# Substitutions in a minibinder against a Pseudomonas phage tail assembly chaperone

The target was a phage tail assembly chaperone from Pseudomonas.

Target sequence: MTVKYAVFGEDGVLKSRLVKGIHEIPEAAMEVSESLWLRMTQETDGVWRLLADGTVEKTPLPPVATEVVIEAERAWRDGQMHLTQWLVDRHRDEQESTAMTLTPSEFAELQAFRQALRSWPQMPGFPHAQTRPAPPPWLFQQVE

Starting binder sequence: SEEEEERLLDELRRLVKRAIREGSAALEIRAVKTAERIMEIDNPRLKREARRIGSKSVRFYGNQ

Folding the sequences together gives this model.
Amino acid sequence: MTVKYAVFGEDGVLKSRLVKGIHEIPEAAMEVSESLWLRMTQETDGVWRLLADGTVEKTPLPPVATEVVIEAERAWRDGQMHLTQWLVDRHRDEQESTAMTLTPSEFAELQAFRQALRSWPQMPGFPHAQTRPAPPPWLFQQVE
Amino acid sequence: SEEEEERLLDELRRLVKRAIREGSAALEIRAVKTAERIMEIDNPRLKREARRIGSKSVRFYGNQ
Repeated sequence: MTVKYAVFGEDGVLKSRLVKGIHEIPEAAMEVSESLWLRMTQETDGVWRLLADGTVEKTPLPPVATEVVIEAERAWRDGQMHLTQWLVDRHRDEQESTAMTLTPSEFAELQAFRQALRSWPQMPGFPHAQTRPAPPPWLFQQVE
Repeated sequence: SEEEEERLLDELRRLVKRAIREGSAALEIRAVKTAERIMEIDNPRLKREARRIGSKSVRFYGNQ
């Protein structure tokens, strides 16, 4: 077990977490307990601050800007459309042959998923990630 | 053994790379624990390489 350190900025906000023997330890670094170092690493639901009395406290996160969340969800949707395009292209190309990789039902599910993706920014749950269109179960087996 | 030492170093490289790419606290902690295990081994070359690899994680996780 190695000695752990943290560096806090002028505003008291945690800037970095350091491990003696692995990282260079600046003069501004403050030694922290193993348990505190782990909490600061694992608990990202707050902002870690060094208070005037020398204690380290987790304070509430500031609100995330709505436009940032919206942009992230649009990017996720665009990525899903991009990642699944080759399946559509393959199915189209296979129509000129006797061998189809996706069944008609699977292709319909793929197209329904892609249509839901196109509509995602207009859905009532947007931009909440937990309400994203769900891919068909078999699609994950194709992407891994 | 020398094979086990190289396996630990390869694991550290993989963990640090993934932790940076994915922004994962769990992978960061595993990377630090792997580096600590390497630092307990009496092999100066292994320690030096682990320090080089591990130093990348500090700058990635400073404000996370």

All structures and binding outcomes were predicted from modeled complexes rather than measured.

## Binder helix 2 and the target's helical face

Mutant A25E/K33F was classified as strongly affinity-reducing in prediction, relative to the parent sequence (the best design so far, here the starting one). Binder A25 had rested against target T41 and Q42, while binder K33 had no consistent partner. The mutant could not be placed reliably on the target. A charged glutamate may have fitted poorly in alanine's place, although the substitutions were not separated.

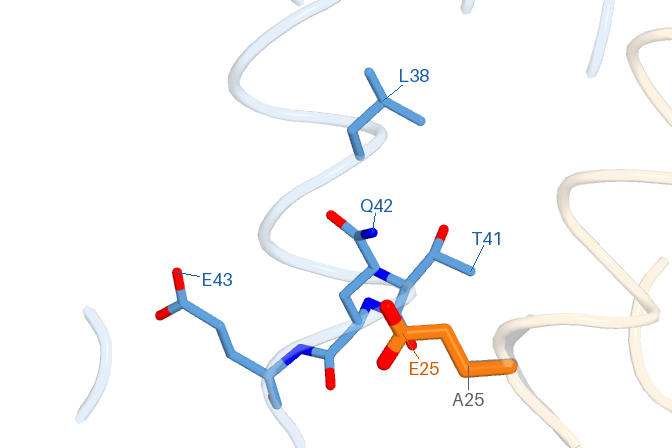
A25E overlaid on the parent's pose near target L38, T41 and Q42, with the old side chain gray, the new one orange and target residues blue. Each close-up shows one of several predicted models, with close polar atoms joined by dashes; the text follows the consensus of the predictions, so the two can differ.

When E28K/V32I/N63Q was applied, binding was predicted to weaken. Binder E28 had formed a salt bridge with target R17, and lysine put a like charge there instead, a plausible cause. Binder I32 kept valine's contacts with target V19 and W37. Binder position 63 traded packing on target K15 for a backbone hydrogen bond to R17, and binder A25 lost target T41.

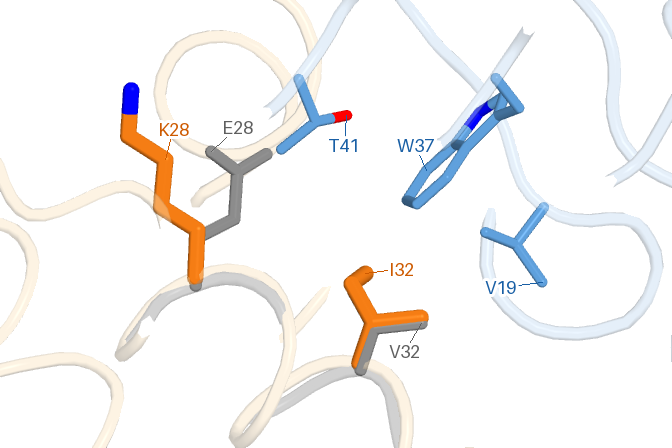
V32I and E28K near target V19, W37 and T41, with the parent overlaid on the mutant's pose.

Assuming the binder acquired A35V/E36Q, the complex was expected to be much less stable. Binder A35 had touched target I22, and binder E36 had made a hydrogen bond to target T2 and a salt bridge with K4. No dependable binding mode emerged. Either valine's bulk or glutamine's inability to form a salt bridge could have been responsible.

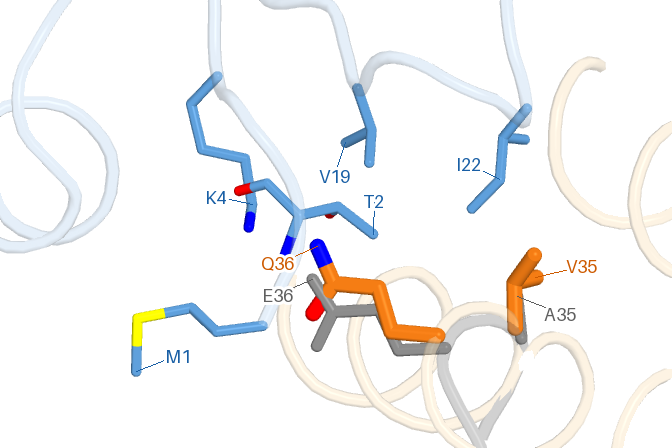
E36Q and A35V overlaid on the parent's pose near target T2, K4 and I22.

Adding I29L/V58K made predicted binding much weaker. Binder I29 had lain against target L38, T41 and Q42, and binder V58, in helix 3, against target H23. The mutant's position was uncertain. Leucine is hydrophobic but branches differently from isoleucine, and lysine adds charge, so either shape or polarity may have mattered.

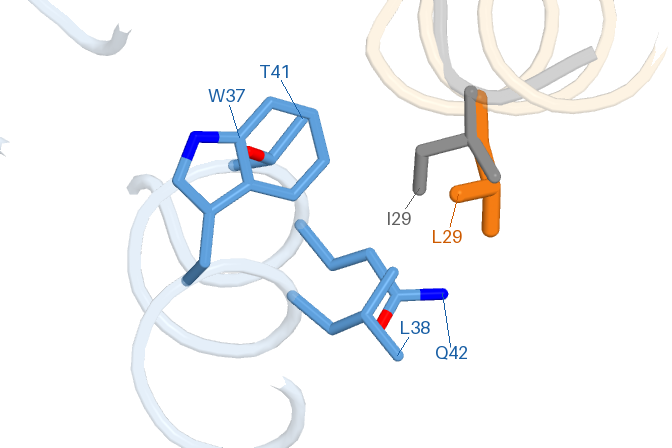
I29L overlaid on the parent's pose near target W37, L38, T41 and Q42.

## The surface around target K4 and V19

Mutant E28I/E36L/R51Q was predicted to be strongly affinity-reducing. It removed the binder glutamates that paired with target R17 and K4, along with the helix 3 arginine lying against target G21 and I22. No clear pose was found, suggesting that hydrophobic side chains were poor replacements opposite these basic residues, though R51Q may have contributed.

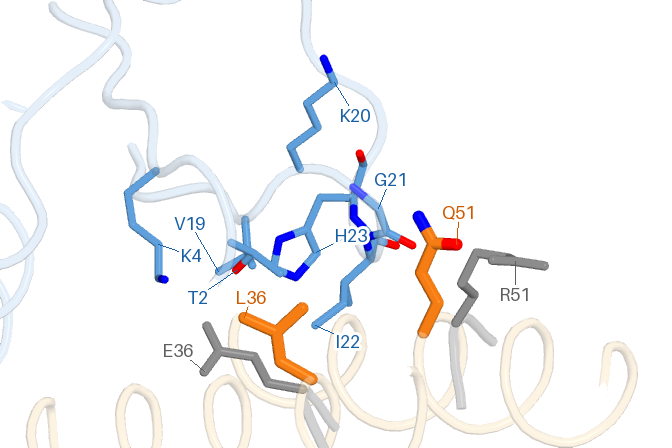
E36L and R51Q overlaid on the parent's pose near target T2, K4, G21 and I22.

With V32W/S55L applied, association was expected to weaken greatly. Binder V32 had sat against target V19 and W37, whereas binder S55 had only grazed target I22 and H23. The mutant had no well-defined placement. Both replacements were larger and may have crowded the interface.

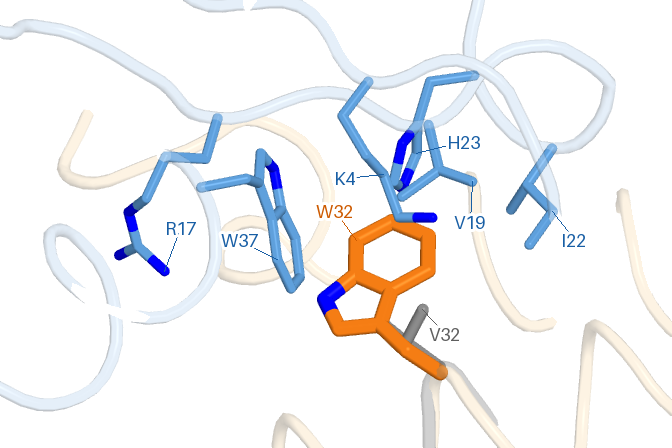
V32W overlaid on the parent's pose near target V19, I22 and W37.

A binder that acquired V32Y/G62Y was predicted to form a less stable complex. Tyrosines replaced the valine facing target V19 and W37 and a helix 3 glycine that skimmed target L14 through R17. The pose was again unresolved, consistent with limited room for an aromatic ring at binder position 32, although neither ring was tested alone.

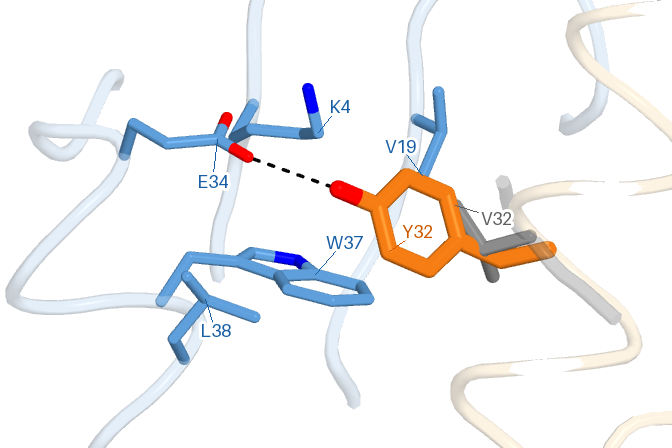
V32Y near target V19, E34, W37 and L38.

## The edges of the interface

Adding K33R/G62A made predicted binding tighter, and this mutant became the parent sequence. Whereas binder K33 had lacked a steady contact, R33 formed a salt bridge with target E34, despite also approaching the positive target K4. Binder A62 packed against target S16, which glycine had only brushed, and binder I29 gained target W37. Arginine's reach and alanine's added methyl group and helix preference could each have helped.

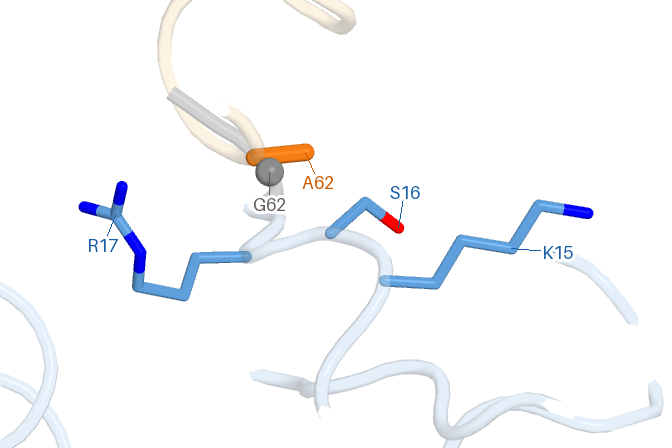
G62A near target K15, S16 and R17, with the preceding binder overlaid on the mutant's pose.

Mutant A25P/G54M was classified as affinity-enhancing in prediction and was carried forward as the parent sequence. Binder P25 retained alanine's contacts with target T41 and Q42, near the start of helix 2, where proline is generally tolerated. Binder M54 kept the backbone hydrogen bond to target H23 and added packing against I22, a plausible hydrophobic gain. Elsewhere, binder E36 no longer touched target M1 or lay near the like-charged E34, and binder R51 stopped packing against target G21.

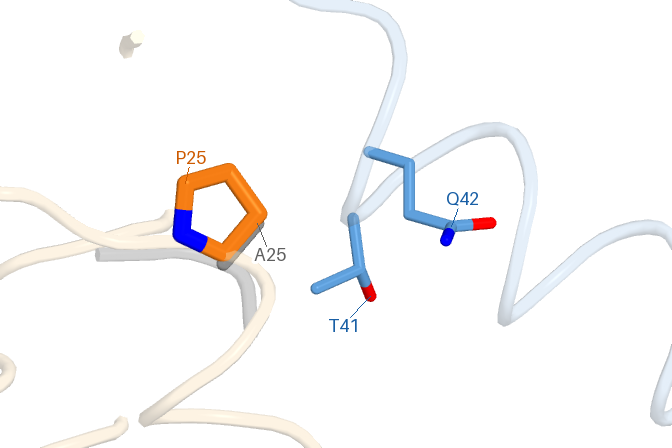
A25P beside target T41 and Q42.

## Binder helices 2 and 3 along the target's strand and loop

When V58L/A62G was applied, predicted binding persisted essentially unchanged, and the parent sequence was retained. Binder L58 contacted target H23 as valine had, while G62 gave up alanine's contacts with target K15 and S16. Either those contacts contributed little or leucine offset their loss.

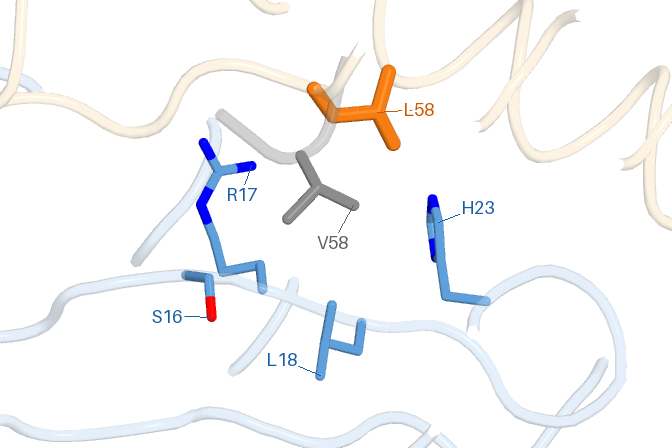
V58L near target S16, R17, L18 and H23.

Assuming the binder acquired E28V/R51Y, the complex was expected to be far less stable. Binder V28 still touched target T41 but could not pair with R17. Binder Y51 lay against target I22 and H23 without arginine's hydrogen bond to the target G21 backbone. Binder I29 also lost target W37, while binder M54 lost its hydrogen bond to target H23 and binder V58 its packing there. The aromatic contact apparently could not make up for these losses.

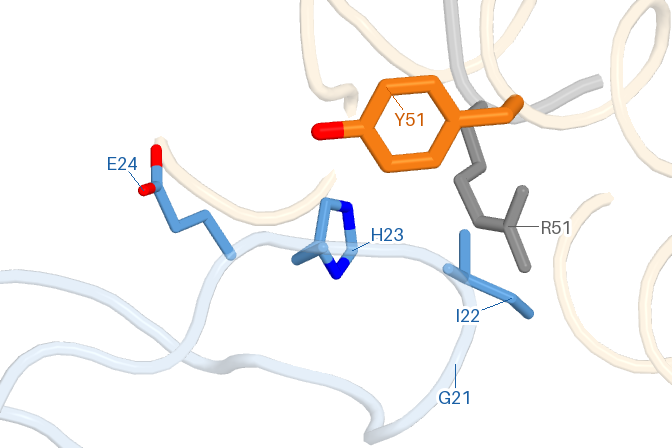
R51Y near target G21, I22 and H23.

Adding V32T/R33M made modeled binding weaker. Binder T32 still met target W37, but brought a hydroxyl to a hydrophobic site, and neutral M33 lost the salt bridge with target E34. The binder shifted, separating its I29 from target W37 and its V58 from target H23. Either substitution could have caused the decline.

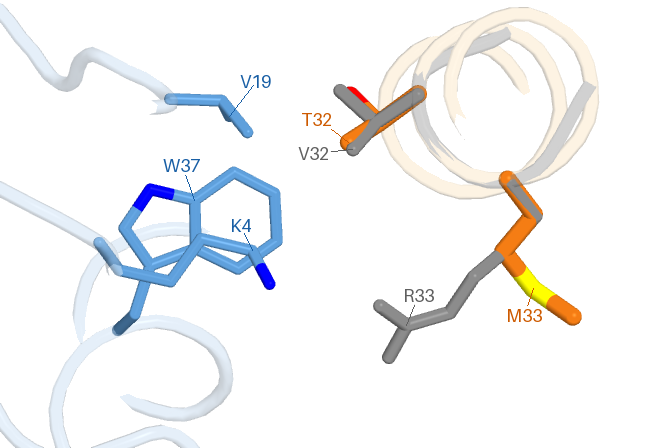
V32T and R33M near target K4, V19 and W37, with the parent overlaid on the mutant's pose.

Mutant V58L/Y61F was predicted to be affinity-neutral and did not replace the parent sequence. Binder L58 reached target L18 as well as H23. Binder F61 preserved the backbone hydrogen bond to target R17, which did not require tyrosine's hydroxyl. Binder M54 lost its backbone hydrogen bond to target H23, perhaps cancelling the added packing.

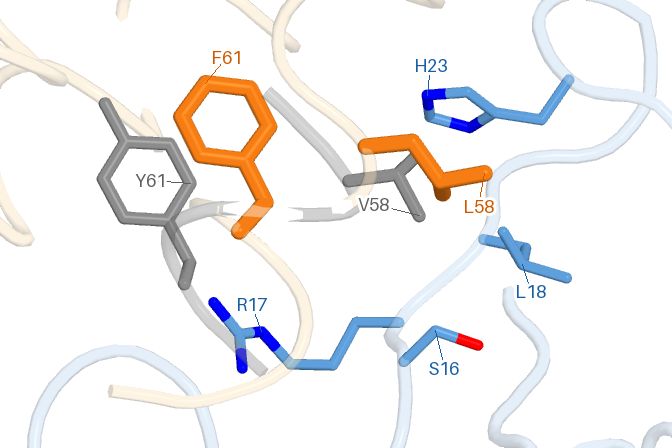
V58L and Y61F near target R17, L18 and H23.

With I29L/A35L/A62G applied, association was expected to weaken sharply. In the parent, I29 had packed against target W37, L38, T41 and Q42, binder A35 against target I22, and binder A62 against target K15 and S16. The mutant could not be positioned with confidence. Because A62G had been tolerated alongside V58L, the altered shape at position 29 or added bulk at 35 seemed the likelier cause.

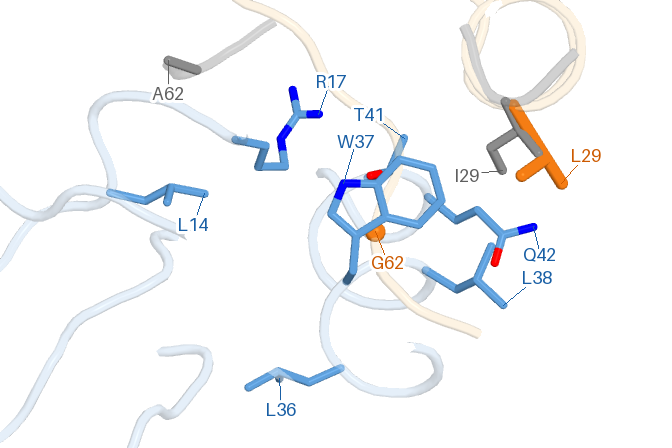
I29L and A62G overlaid on the parent's pose near target L14, R17, W37, L38 and T41.

A binder that acquired R51G/V58Q was predicted to form a less stable complex. Binder G51 lost the hydrogen bond to target G21 and most contact with I22, whereas binder Q58 touched target L18 in addition to H23. The pose moved, bringing binder M39 against target G21 and binder Y61 against target R17, but also binder E36 near the like-charged target E34. Losing the arginine was a plausible cause, as was glycine's tendency to loosen helices.

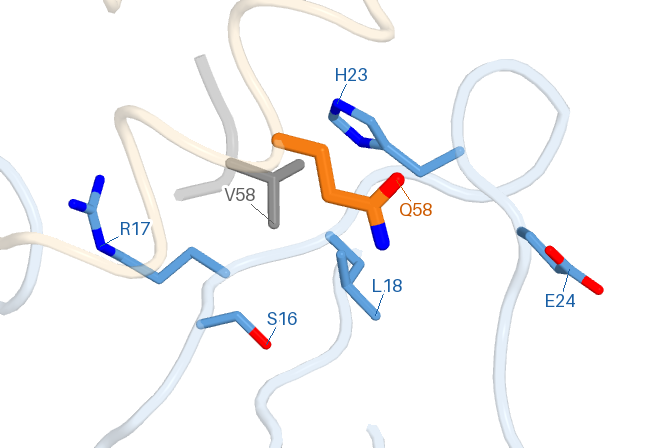
V58Q near target L18, H23 and E24.

Adding V58L/R59K/A62G made no appreciable difference to predicted binding, and the parent sequence was kept. Binder L58 lacked valine's steady contact with target H23, and neither residue at binder position 59 engaged the target consistently. Binder G62 only brushed target K15, where alanine had packed against K15 and S16. This end of helix 3 appeared tolerant of modest changes.

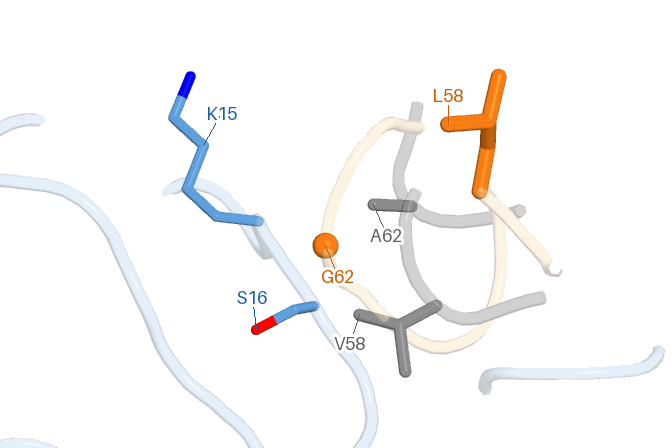
V58L and A62G with target K15 and S16, the parent overlaid on the mutant's pose.

Mutant I29K/M54S was predicted to be strongly affinity-reducing. Binder I29 had nestled among target W37, L38, T41 and Q42, while binder M54 had rested on target I22 and made a backbone hydrogen bond to H23. Modeling gave no trustworthy placement for the mutant. Lysine would bring a charge to a partly hydrophobic patch, and serine offers little surface for packing, so either could have contributed.

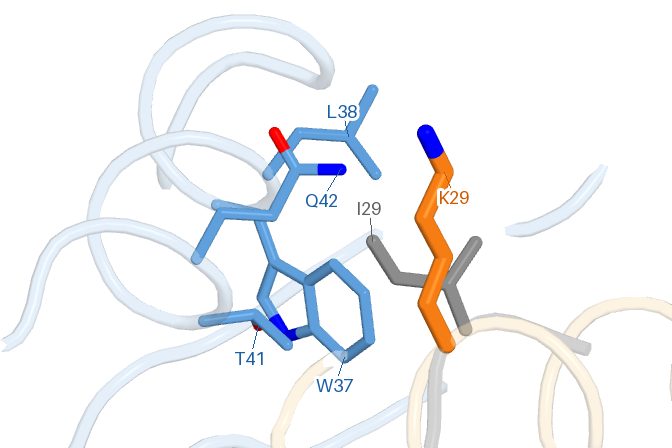
I29K near target W37, L38, T41 and Q42.

When I41L/V58L/Y61F was applied, binding was predicted to strengthen, and this mutant became the parent sequence. Binder L58 added target L18 to its H23 contact, and binder F61 kept the backbone hydrogen bond to target R17. Binder A35 lost target I22, and binder M54 lost its hydrogen bond to target H23. Only I41L distinguished this mutant from the neutral V58L/Y61F, yet this binder loop position had no steady target contact before or after. The contacts therefore did not explain the gain.

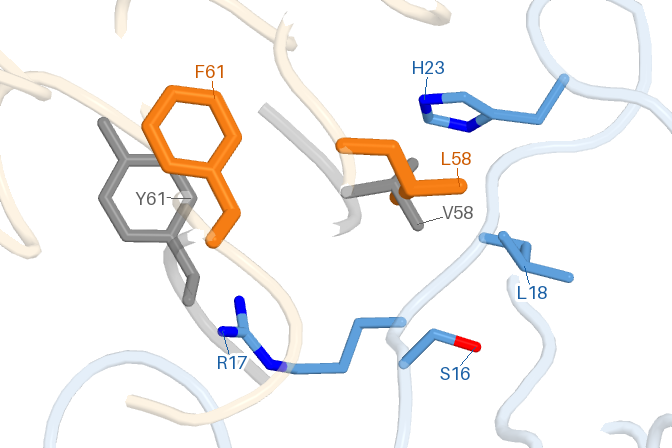
V58L and Y61F near target S16, R17, L18 and H23.

## The interface as a whole

The best design carried A25P/K33R/I41L/G54M/V58L/Y61F/G62A. It was predicted to bind far better than the starting binder, and its interface was modeled with confidence.

Final binder sequence: SEEEEERLLDELRRLVKRAIREGSPALEIRAVRTAERIMELDNPRLKREARRIMSKSLRFFANQ

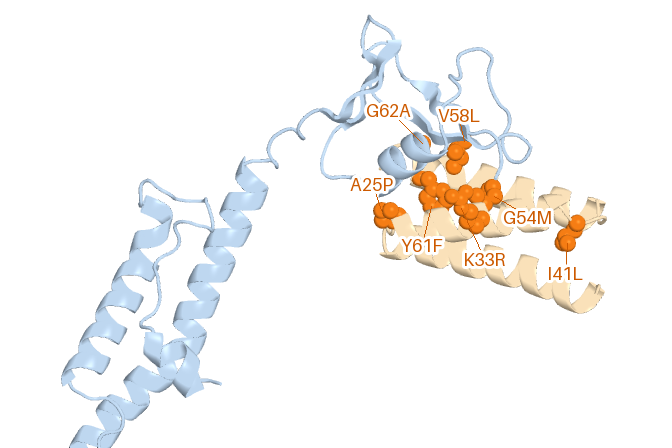
The whole final complex, with the target pale blue, the binder pale orange and side chains that differ from the start as orange spheres.

In binder helix 2, the predictions favored compact nonpolar side chains against the target's helical face: proline at 25 beside target T41 and Q42, isoleucine at 29 among target W37, L38, T41 and Q42, and valine at 32 against target W37. Around these they favored complementary charges, with binder E28 paired to target R17, binder R33 to target E34, and binder E36 to target K4 while also hydrogen bonding to T2.

In helix 3, they favored arginine at 51, which bonded to the target G21 backbone and joined binder M39 and M54 around target I22. An aliphatic residue at 58 suited target H23, and either tyrosine or phenylalanine at 61 maintained the backbone bond to target R17. A small residue suited position 62 beside target S16.

The predictions disfavored mutants that replaced binder E28, E36 or R51, removed the charge at 33, reshaped or charged position 29, enlarged 32 or 35, or placed polar or charged side chains at 25, 32 or 58. Because every mutant combined substitutions, these preferences for individual positions remained inferences.